# Shaping a nanobody against the HigB toxin

The target is a bacterial HigB family toxin from a type II toxin-antitoxin system.

Target sequence: MRVIAVSTLRSFWDRYPDAEQPLKAWLVEATSASWTQPADIKAQYRNASVLKNRRVVFNIKGNDYRLIVAIAYKLQIVYVKFVGTHKEYDAVDAETVEMA

Starting nanobody, numbered sequentially along the chain: QVQLQESGGGLVQPGGSLRLSCAASGFTFDDYYSSWVRQAPGEGREWVSVIIEYVDILYYVDSVKGRFTIARDNVKNTLYLLMDSLKSDDTAVYYCAKKAYDDGGIRITYWGQGTQVTVSS

Predicted structure:
């Protein structure tokens, strides 16, 4: 998959340095992957939450961080919609959040 | 035809150093993903180091940070893994892997045949 925008992840781990390695590991896996349907993601990430509107919530560094993406399966693109702490995640609607 | 050829493996003592090379041919470089992957006997494959060039991302697995360095020479079309302070746990077959597009425009991963690294006293 092509991941857009990685600058959002980089800005986050500049503020939360312990997220850098887990997010990079996720990024390596996502960039290597060719997900064609939500089941492919659940097979690779059993704890991921598949939502409406082609959104997925990933757990990063256990329960410390949440990553919300939207996936264009036909285009093989993953759009980063949100990355934050679990407290920040509790304050957003995962199905509708957009990056500004 | 895409071809990857690893070299530079061998037997080395703990604390020693090796440089692995991966020569690529048959590419027009529209290349954004280059990696070293290792597999120890009876274990799954593990990404050792990855370059994702279009976003300037460099990754090392935690067990090799500070000891291994990935480098690329675009003139020679060669990927390197510089391995210092080798440990017995680094014993594995090391593969280079690279993404390219097939004739149908699908991204696929090409693998080399691997080179053995053995760290033993």
């Amino acid at each position: 998959m092509r991941v857009i925008a990685v600058s959002t992840l980089r800005s986050f781990w500049d503020r939360y340095p312990d997220a850098e390695q887990p997010l990079k590991a996720w990024l390596v896996e996502a960039t290597s992957a060719s997900w064609t349907q939500p089941a492919d993601i659940k097979a690779q990430y059993r704890n991921a939450s598949v939502l409406k509107n082609r959104r997925v919530v990933f757990n990063i560094k256990g329960n410390d961080y949440r990553l919300i993406v939207a996936i264009a399966y036909k285009l093989q693109i993953v759009y980063v919609k949100f990355v934050g702490t679990h407290k920040e995640y509790d304050a957003v609607d995962a199905e509708t959040v957009e990056m500004a | 035809q895409v071809q990857l050829q690893e070299s530079g493996g061998g037997l080395v003592q703990p604390g020693g150093s090796l440089r692995l090379s991966c020569a690529a041919s048959g590419f027009t470089f529209d290349d954004y993903y280059s990696s070293w992957v290792r597999q120890a006997p009876g274990e799954g494959r593990e990404w050792v180091s990855v370059i994702i060039e279009y976003v300037d991302i460099l990754y090392y697995v935690d067990s090799v940070k500070g000891r291994f360095t990935i480098a690329r020479d675009n003139v020679k079309n060669t990927l390197y893994l510089l391995m210092d302070s080798l440990k017995s746990d680094d014993t594995a077959v090391y593969y280079c892997a690279k993404k390219a597009y097939d004739d149908g425009g699908i991204r696929i991963t090409y693998w080399g045949q691997g080179t053995q690294v053995t760290v033993s006293s």

All the structures and effects on binding described here come from a prediction model, not from laboratory measurements.

## CDR2 and the target's helices

The first step swaps Ile57Lys in the binder's CDR2, and the modelled interaction gets much weaker. Ile57 rests against Val6, Trp13 and Leu27, a hydrophobic patch on the target's helices. With lysine there, the model finds no reliable way to dock the nanobody. A likely reason is the cost of pushing a charge among greasy side chains. The starting design remains the parent sequence, the best design so far and the one to which each new swap is applied.

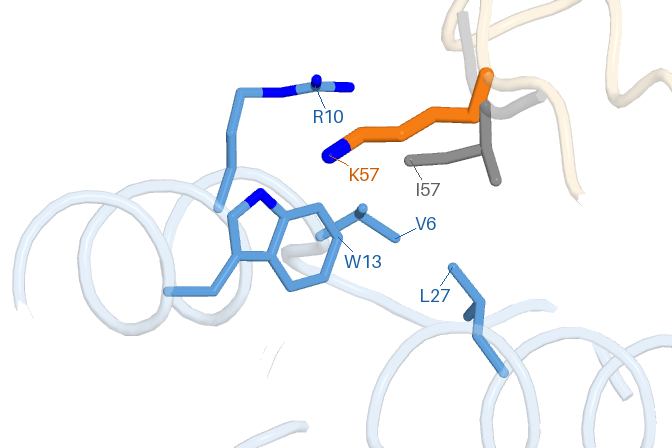
Ile57Lys overlaid on the parent's pose, with the old side chain in gray, the new one in orange, and target residues Val6, Arg10, Trp13 and Leu27 in blue. In every panel, a dashed line is a polar contact in that particular model; the discussion ignores those that don't recur across predictions.

Two residues along, Tyr59Pro comes out far behind in the prediction. The binder's tyrosine lies across target residues Gln21, Lys24, Ala25 and Val28, while the proline variant has no dependable placement. Proline cannot cover a helix face as an aromatic ring does, and it may also distort the neighboring binder backbone, which hydrogen bonds to the target's Lys24 and Gln21. Tyr59 stays.

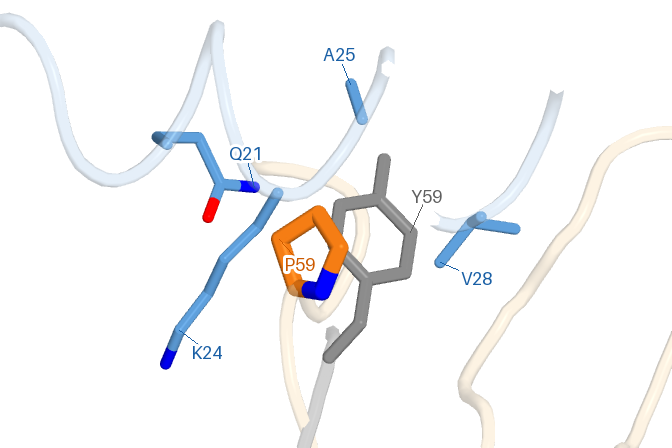
Tyr59Pro on the parent's pose, beside target residues Gln21, Lys24, Ala25 and Val28.

With Ile57Arg, computed binding goes down sharply. Isoleucine's packing against the target's Val6, Trp13 and Leu27 gives way to a complex too uncertain to read. Arginine is long and positively charged, like lysine, so it probably suits this patch poorly for the same reason, and the target's nearby Arg10 and Lys24 could add repulsion. The swap is dropped.

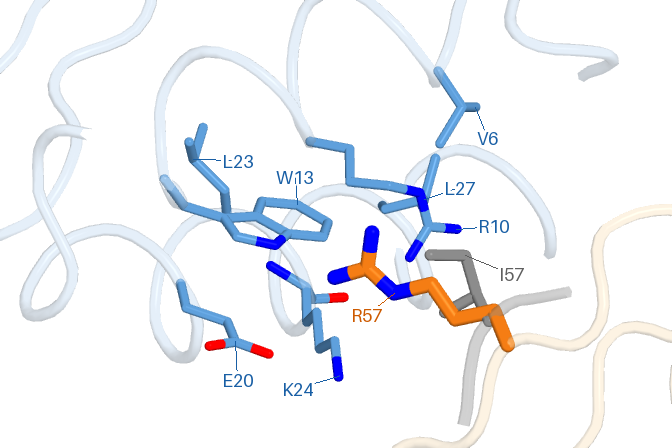
Ile57Arg on the parent's pose, among target residues including Val6, Arg10, Trp13, Lys24 and Leu27.

Ile57Tyr puts an uncharged ring at the same position and is predicted to be very harmful. The model again cannot settle on a complex, so no new contacts can be set against those of isoleucine. Charge cannot be the whole story here: the space beside the target's Trp13 may simply be too small for tyrosine. The parent sequence keeps Ile57.

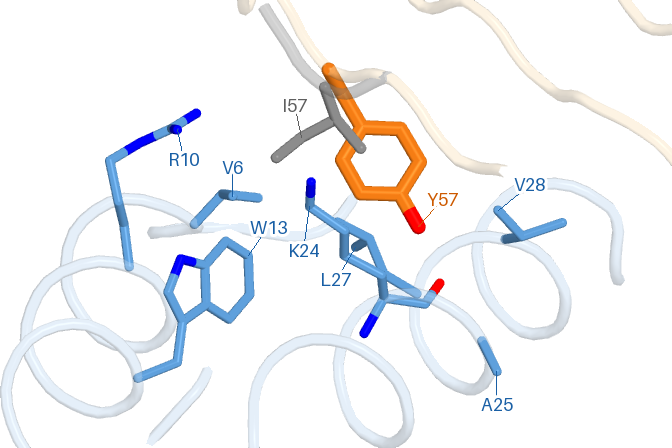
Ile57Tyr on the parent's pose, with target residues including Val6, Trp13, Lys24 and Leu27.

## CDR3 and the helix end at target Thr31

The next step pairs Lys99Arg with Arg107Leu, and the design is predicted to bind more tightly. Before the swaps, the binder's Lys99 touches target Ser32 and hydrogen bonds to its backbone, while binder Arg107 bonds to the backbone of target Thr31. Afterwards Arg99 takes over the Thr31 bond, and Leu107 has no lasting contact. In CDR2, Tyr54 gains packing against target Thr31, and Ile57 against target Arg10.

The end of a helix exposes backbone carbonyls, which suit arginine's broad array of hydrogen bond donors. Still, the swaps arrive together, so neither can claim the gain alone. Both enter the parent sequence.

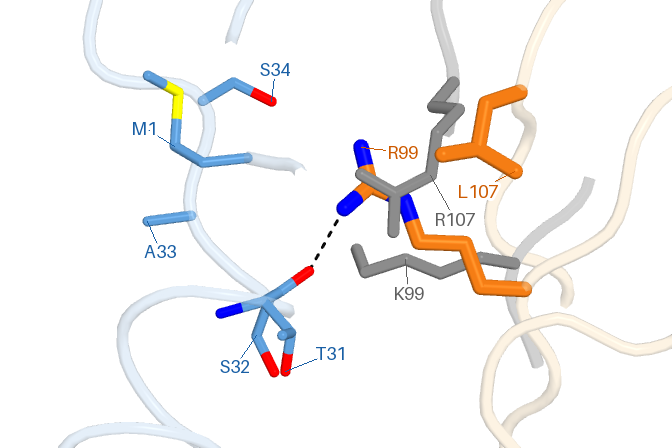
Lys99Arg and Arg107Leu, with target residues Met1, Thr31, Ser32, Ala33 and Ser34.

## CDR2 and the neighboring loops

Ile57Leu changes only the branching of a side chain, and the modelled interaction gets weaker. In the current parent, Ile57 reaches the target's Val6, Arg10, Trp13, Lys24 and Leu27. Leucine holds on to just Trp13 and Lys24. Since the two residues match in size and are similarly hydrophobic, shape appears to matter here, and isoleucine is retained.

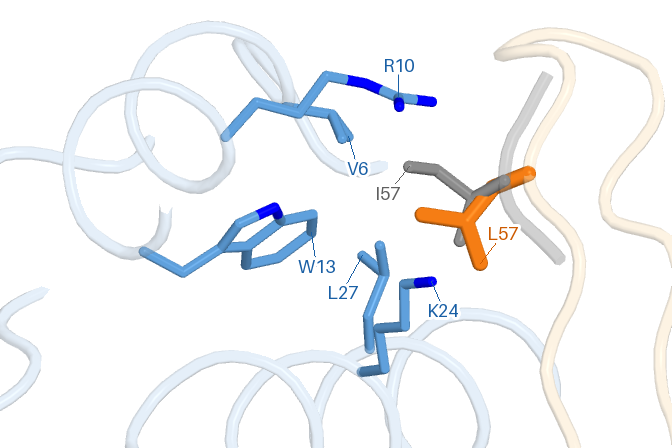
Ile57Leu, with target residues Val6, Arg10, Trp13, Lys24 and Leu27.

Tyr59Ile, combined with Tyr101His in CDR3, sends computed binding far down. Ile59 still meets target Lys24 and Val28 but gives up Gln21 and Ala25. Tyr101 only grazes target Arg2, and His101 makes no consistent contact.

The rest of the interface shifts too. The binder's Asp30, Tyr32 and Trp47 pick up target Arg2, Met1 and Ala25 respectively, but Trp47 loses Ser32, Val55 loses its backbone bond to Arg10, and Ile57 loses Trp13. Removing the broad ring at 59 is a plausible cause, though this step cannot separate the swaps. Neither is kept.

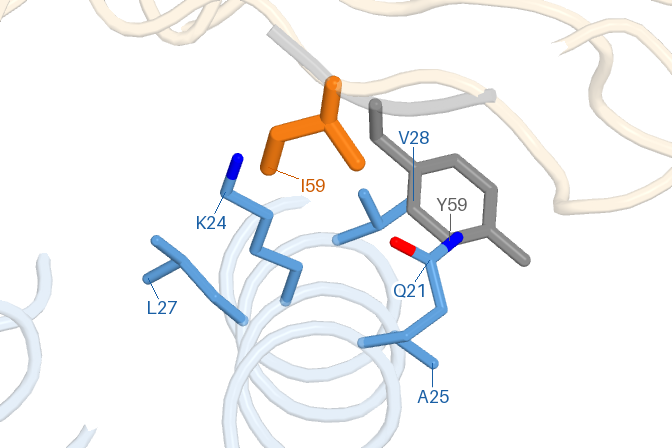
Tyr59Ile, with target residues Gln21, Lys24, Ala25, Leu27 and Val28.

Another pair, Tyr33Asn in CDR1 and Val55Leu in CDR2, is predicted to bind much more weakly. In the parent, Tyr33 leans on target Thr31 and Ser32, while Val55 sits against target Val6 and bonds through its backbone to target Arg10. The variant cannot be placed with any certainty. Lost packing at 33, crowding at 55 or both could be responsible, and the parent sequence stands.

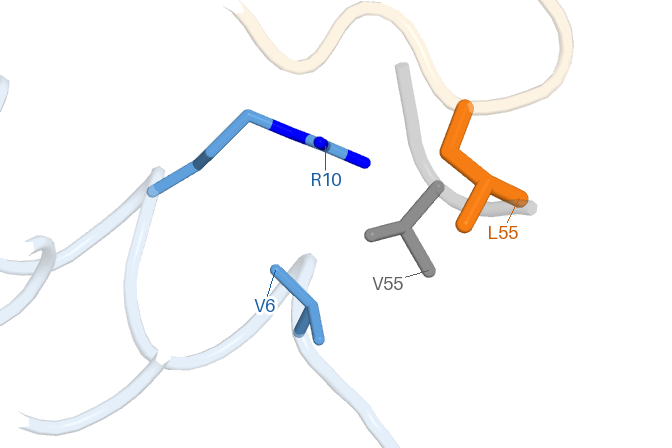
Val55Leu on the parent's pose, near target residues Val6 and Arg10.

Ile57Phe comes out far behind in the prediction and is discarded. Where isoleucine nestles among the target's Val6, Arg10, Trp13, Lys24 and Leu27, phenylalanine yields no trustworthy arrangement. It lacks tyrosine's hydroxyl and still fares badly, which suggests that the bulky, flat ring itself is a poor fit.

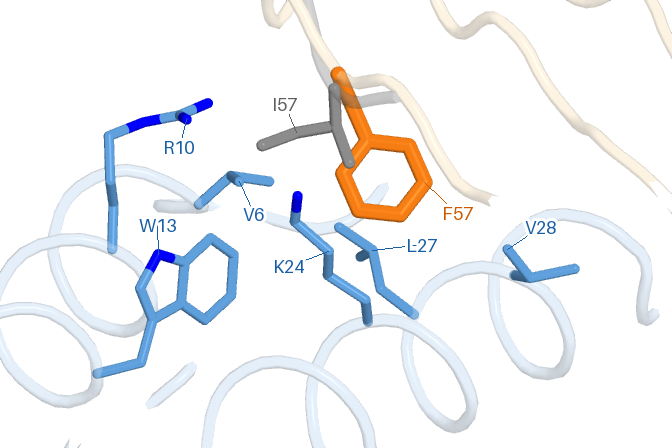
Ile57Phe, with target residues Val6, Arg10, Trp13, Lys24, Leu27 and Val28.

Exchanging one aromatic for another, Tyr54Trp is predicted to be harmful. Tyr54 packs against target Arg2 and Thr31 and hydrogen bonds to the backbone of Val3, in the target's first strand. Tryptophan sustains none of these contacts, and binder Ile52 also loses target Val28. The larger ring system probably cannot reproduce tyrosine's fit and hydrogen bond geometry, so Tyr54 remains.

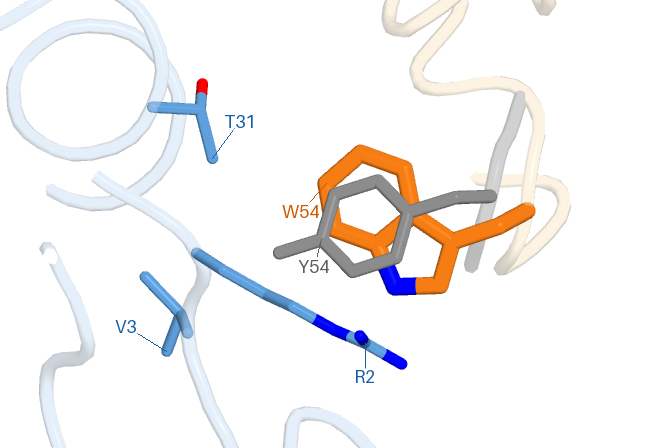
Tyr54Trp, with target residues Arg2, Val3 and Thr31.

Next door, Val55Phe makes the modelled interaction far weaker. Valine's contact with target Val6 and its backbone bond to target Arg10 are replaced by an ill-defined complex. That bond requires the binder's main chain to come close to the target, and a large ring may hold it away. Val55 is kept.

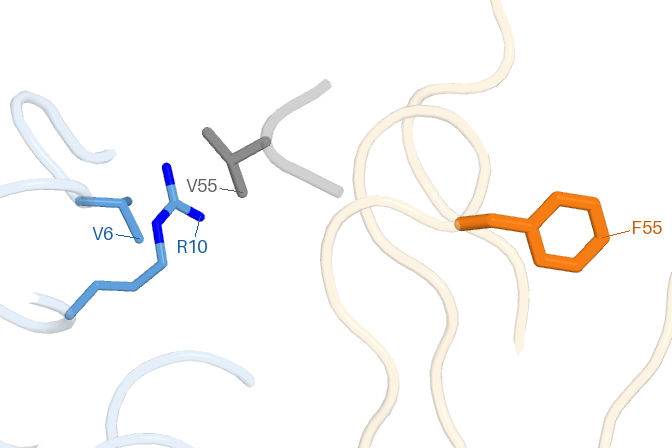
Val55Phe on the parent's pose, near target residues Val6 and Arg10.

## Position 99 in CDR3

After Arg99Asn, computed binding drops steeply. Arginine hydrogen bonds to the backbone of target Thr31, whereas the asparagine variant has no clear docking position. Asparagine can donate hydrogen bonds too, but it is neutral and much shorter, and it probably cannot span the gap. The parent sequence is unchanged.

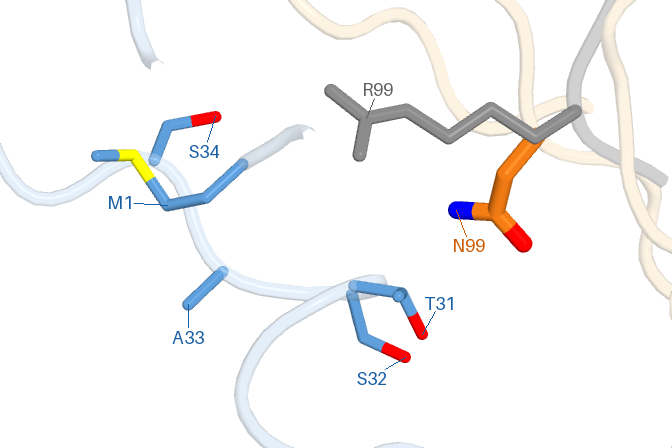
Arg99Asn on the parent's pose, with target residues Met1, Thr31, Ser32, Ala33 and Ser34.

Arg99Gln offers an amide one carbon longer, and this variant is also predicted to bind far more weakly. The model gives no firm picture of anything replacing the bond to target Thr31. Taken together, the two amides suggest that the position needs arginine's reach, its positive charge or both. Arg99 carries on.

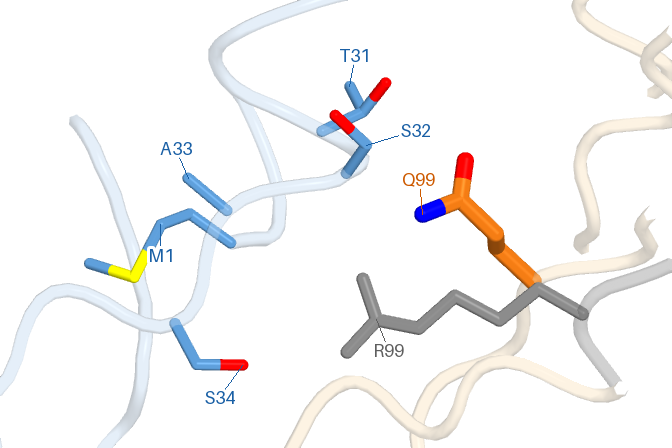
Arg99Gln, with target residues Met1, Thr31, Ser32, Ala33 and Ser34.

## Around target Val28

Val50Leu, at the base of CDR2, is predicted to be strongly harmful. Val50 touches target Val28, and with leucine the binding geometry becomes uncertain. The binder's Trp47, Ile52 and Tyr59 also cluster around Val28, so there may be no room for even one more carbon. The swap is set aside.

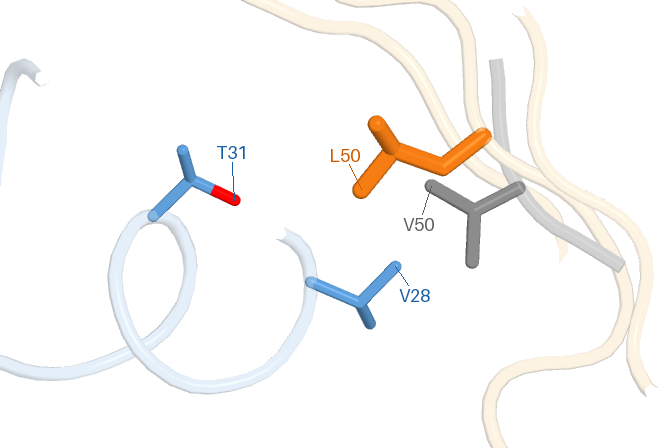
Val50Leu, with target residues Val28 and Thr31.

## CDR1, between the target's first strand and the helix end

With Tyr32Leu, the modelled interaction gets much stronger. The parent's tyrosine only brushes target Met1 and Arg2, while leucine packs against Arg2. Binder Arg99 also gains a hydrogen bond to the backbone of target Ala33. There are losses as well: binder Ile52 parts from target Val28 and Thr31, and Ile57 from target Val6.

The smaller side chain may let CDR1 and CDR3 seat more comfortably, although the contacts alone do not explain so large a gain. Leu32 joins the parent sequence.

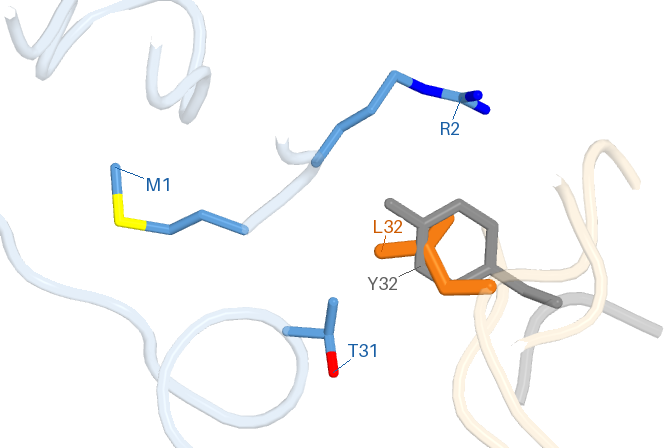
Tyr32Leu, with target residues Met1, Arg2 and Thr31.

Asp30Glu lengthens an acidic side chain and comes out behind in the prediction. Asp30 has only a glancing contact with target Arg2, whereas glutamate forms a salt bridge with it. Binder Leu32 also gains packing against target Thr31, and Tyr33 a hydrogen bond to target Ser32. These changes look favorable and do not account for the result, a reminder that added contacts need not improve a design. Asp30 stays.

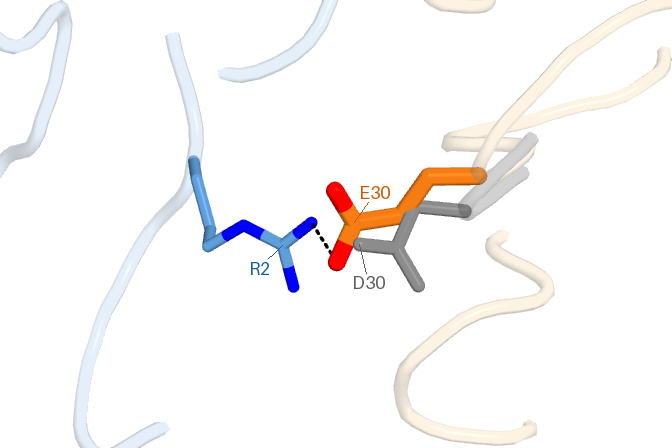
Asp30Glu, with target residue Arg2.

Tyr33Met replaces a ring with a flexible chain, and computed binding goes up. Methionine keeps tyrosine's contacts with target Thr31 and Ser32 and also reaches Val28. Around it, binder Leu32 packs against target Thr31, Ile52 regains Val28, and Tyr54 adds a hydrogen bond to Thr31. A pliable hydrophobic side chain probably follows this helix surface better than a rigid ring does. The swap is kept.

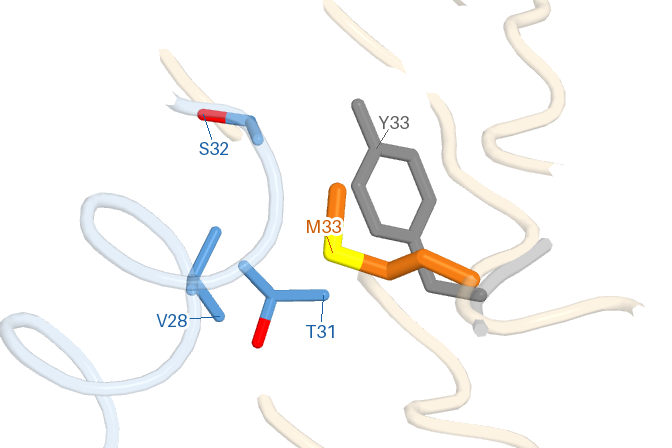
Tyr33Met, with target residues Val28, Thr31 and Ser32.

## The whole interface

The best design overall carries Tyr32Leu, Tyr33Met, Lys99Arg and Arg107Leu. It is predicted to bind far more tightly than the starting nanobody, and its interface is modelled with confidence.

Final sequence: QVQLQESGGGLVQPGGSLRLSCAASGFTFDDLMSSWVRQAPGEGREWVSVIIEYVDILYYVDSVKGRFTIARDNVKNTLYLLMDSLKSDDTAVYYCAKRAYDDGGILITYWGQGTQVTVSS

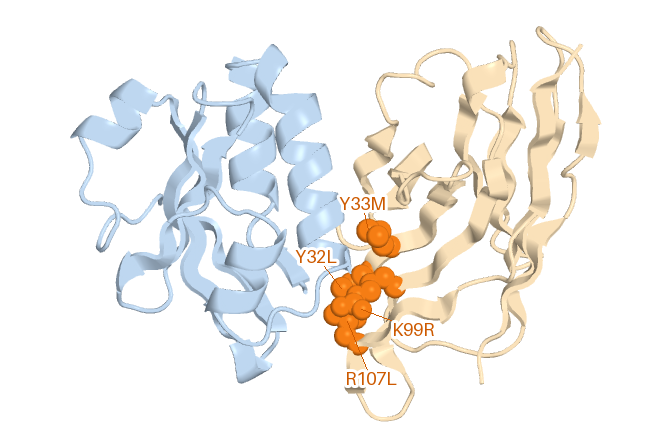
The whole final complex, with the target in pale blue, the binder in pale orange and the side chains that differ from the start as orange spheres.

The predictions favor a closely fitted CDR2 lying on the target's helices. That means isoleucine at binder position 57 beside target Trp13, compact valines at 50 and 55 against target Val28 and Val6, and tyrosine at 59 across the helix face. Tyrosine is also favored at 54, where it links the target's Val3 backbone and Thr31. Framework residues support this core, with Trp47 on target Val28 and Tyr60, Asp62 and Lys65 bonding to target Gln21, though no swap tests them.

Near the helix end, the model prefers nonaromatic hydrophobic residues in CDR1: leucine at 32 against target Arg2 and Thr31, and methionine at 33 reaching target Val28. Aspartate suffices at 30, forming its own salt bridge to target Arg2 in the final complex. Position 99 favors a long, positively charged hydrogen bond donor, and arginine there ends up bonding to target Ser34 and the backbones of Thr31 and Ala33. Binder Leu107 comes to rest on target Met1, but its separate contribution is unknown.

The predictions argue against charge, rings or altered branching at 57, extra bulk at 50, 54 or 55, proline and possibly other nonaromatic residues at 59, glutamate at 30, and short neutral amides at 99.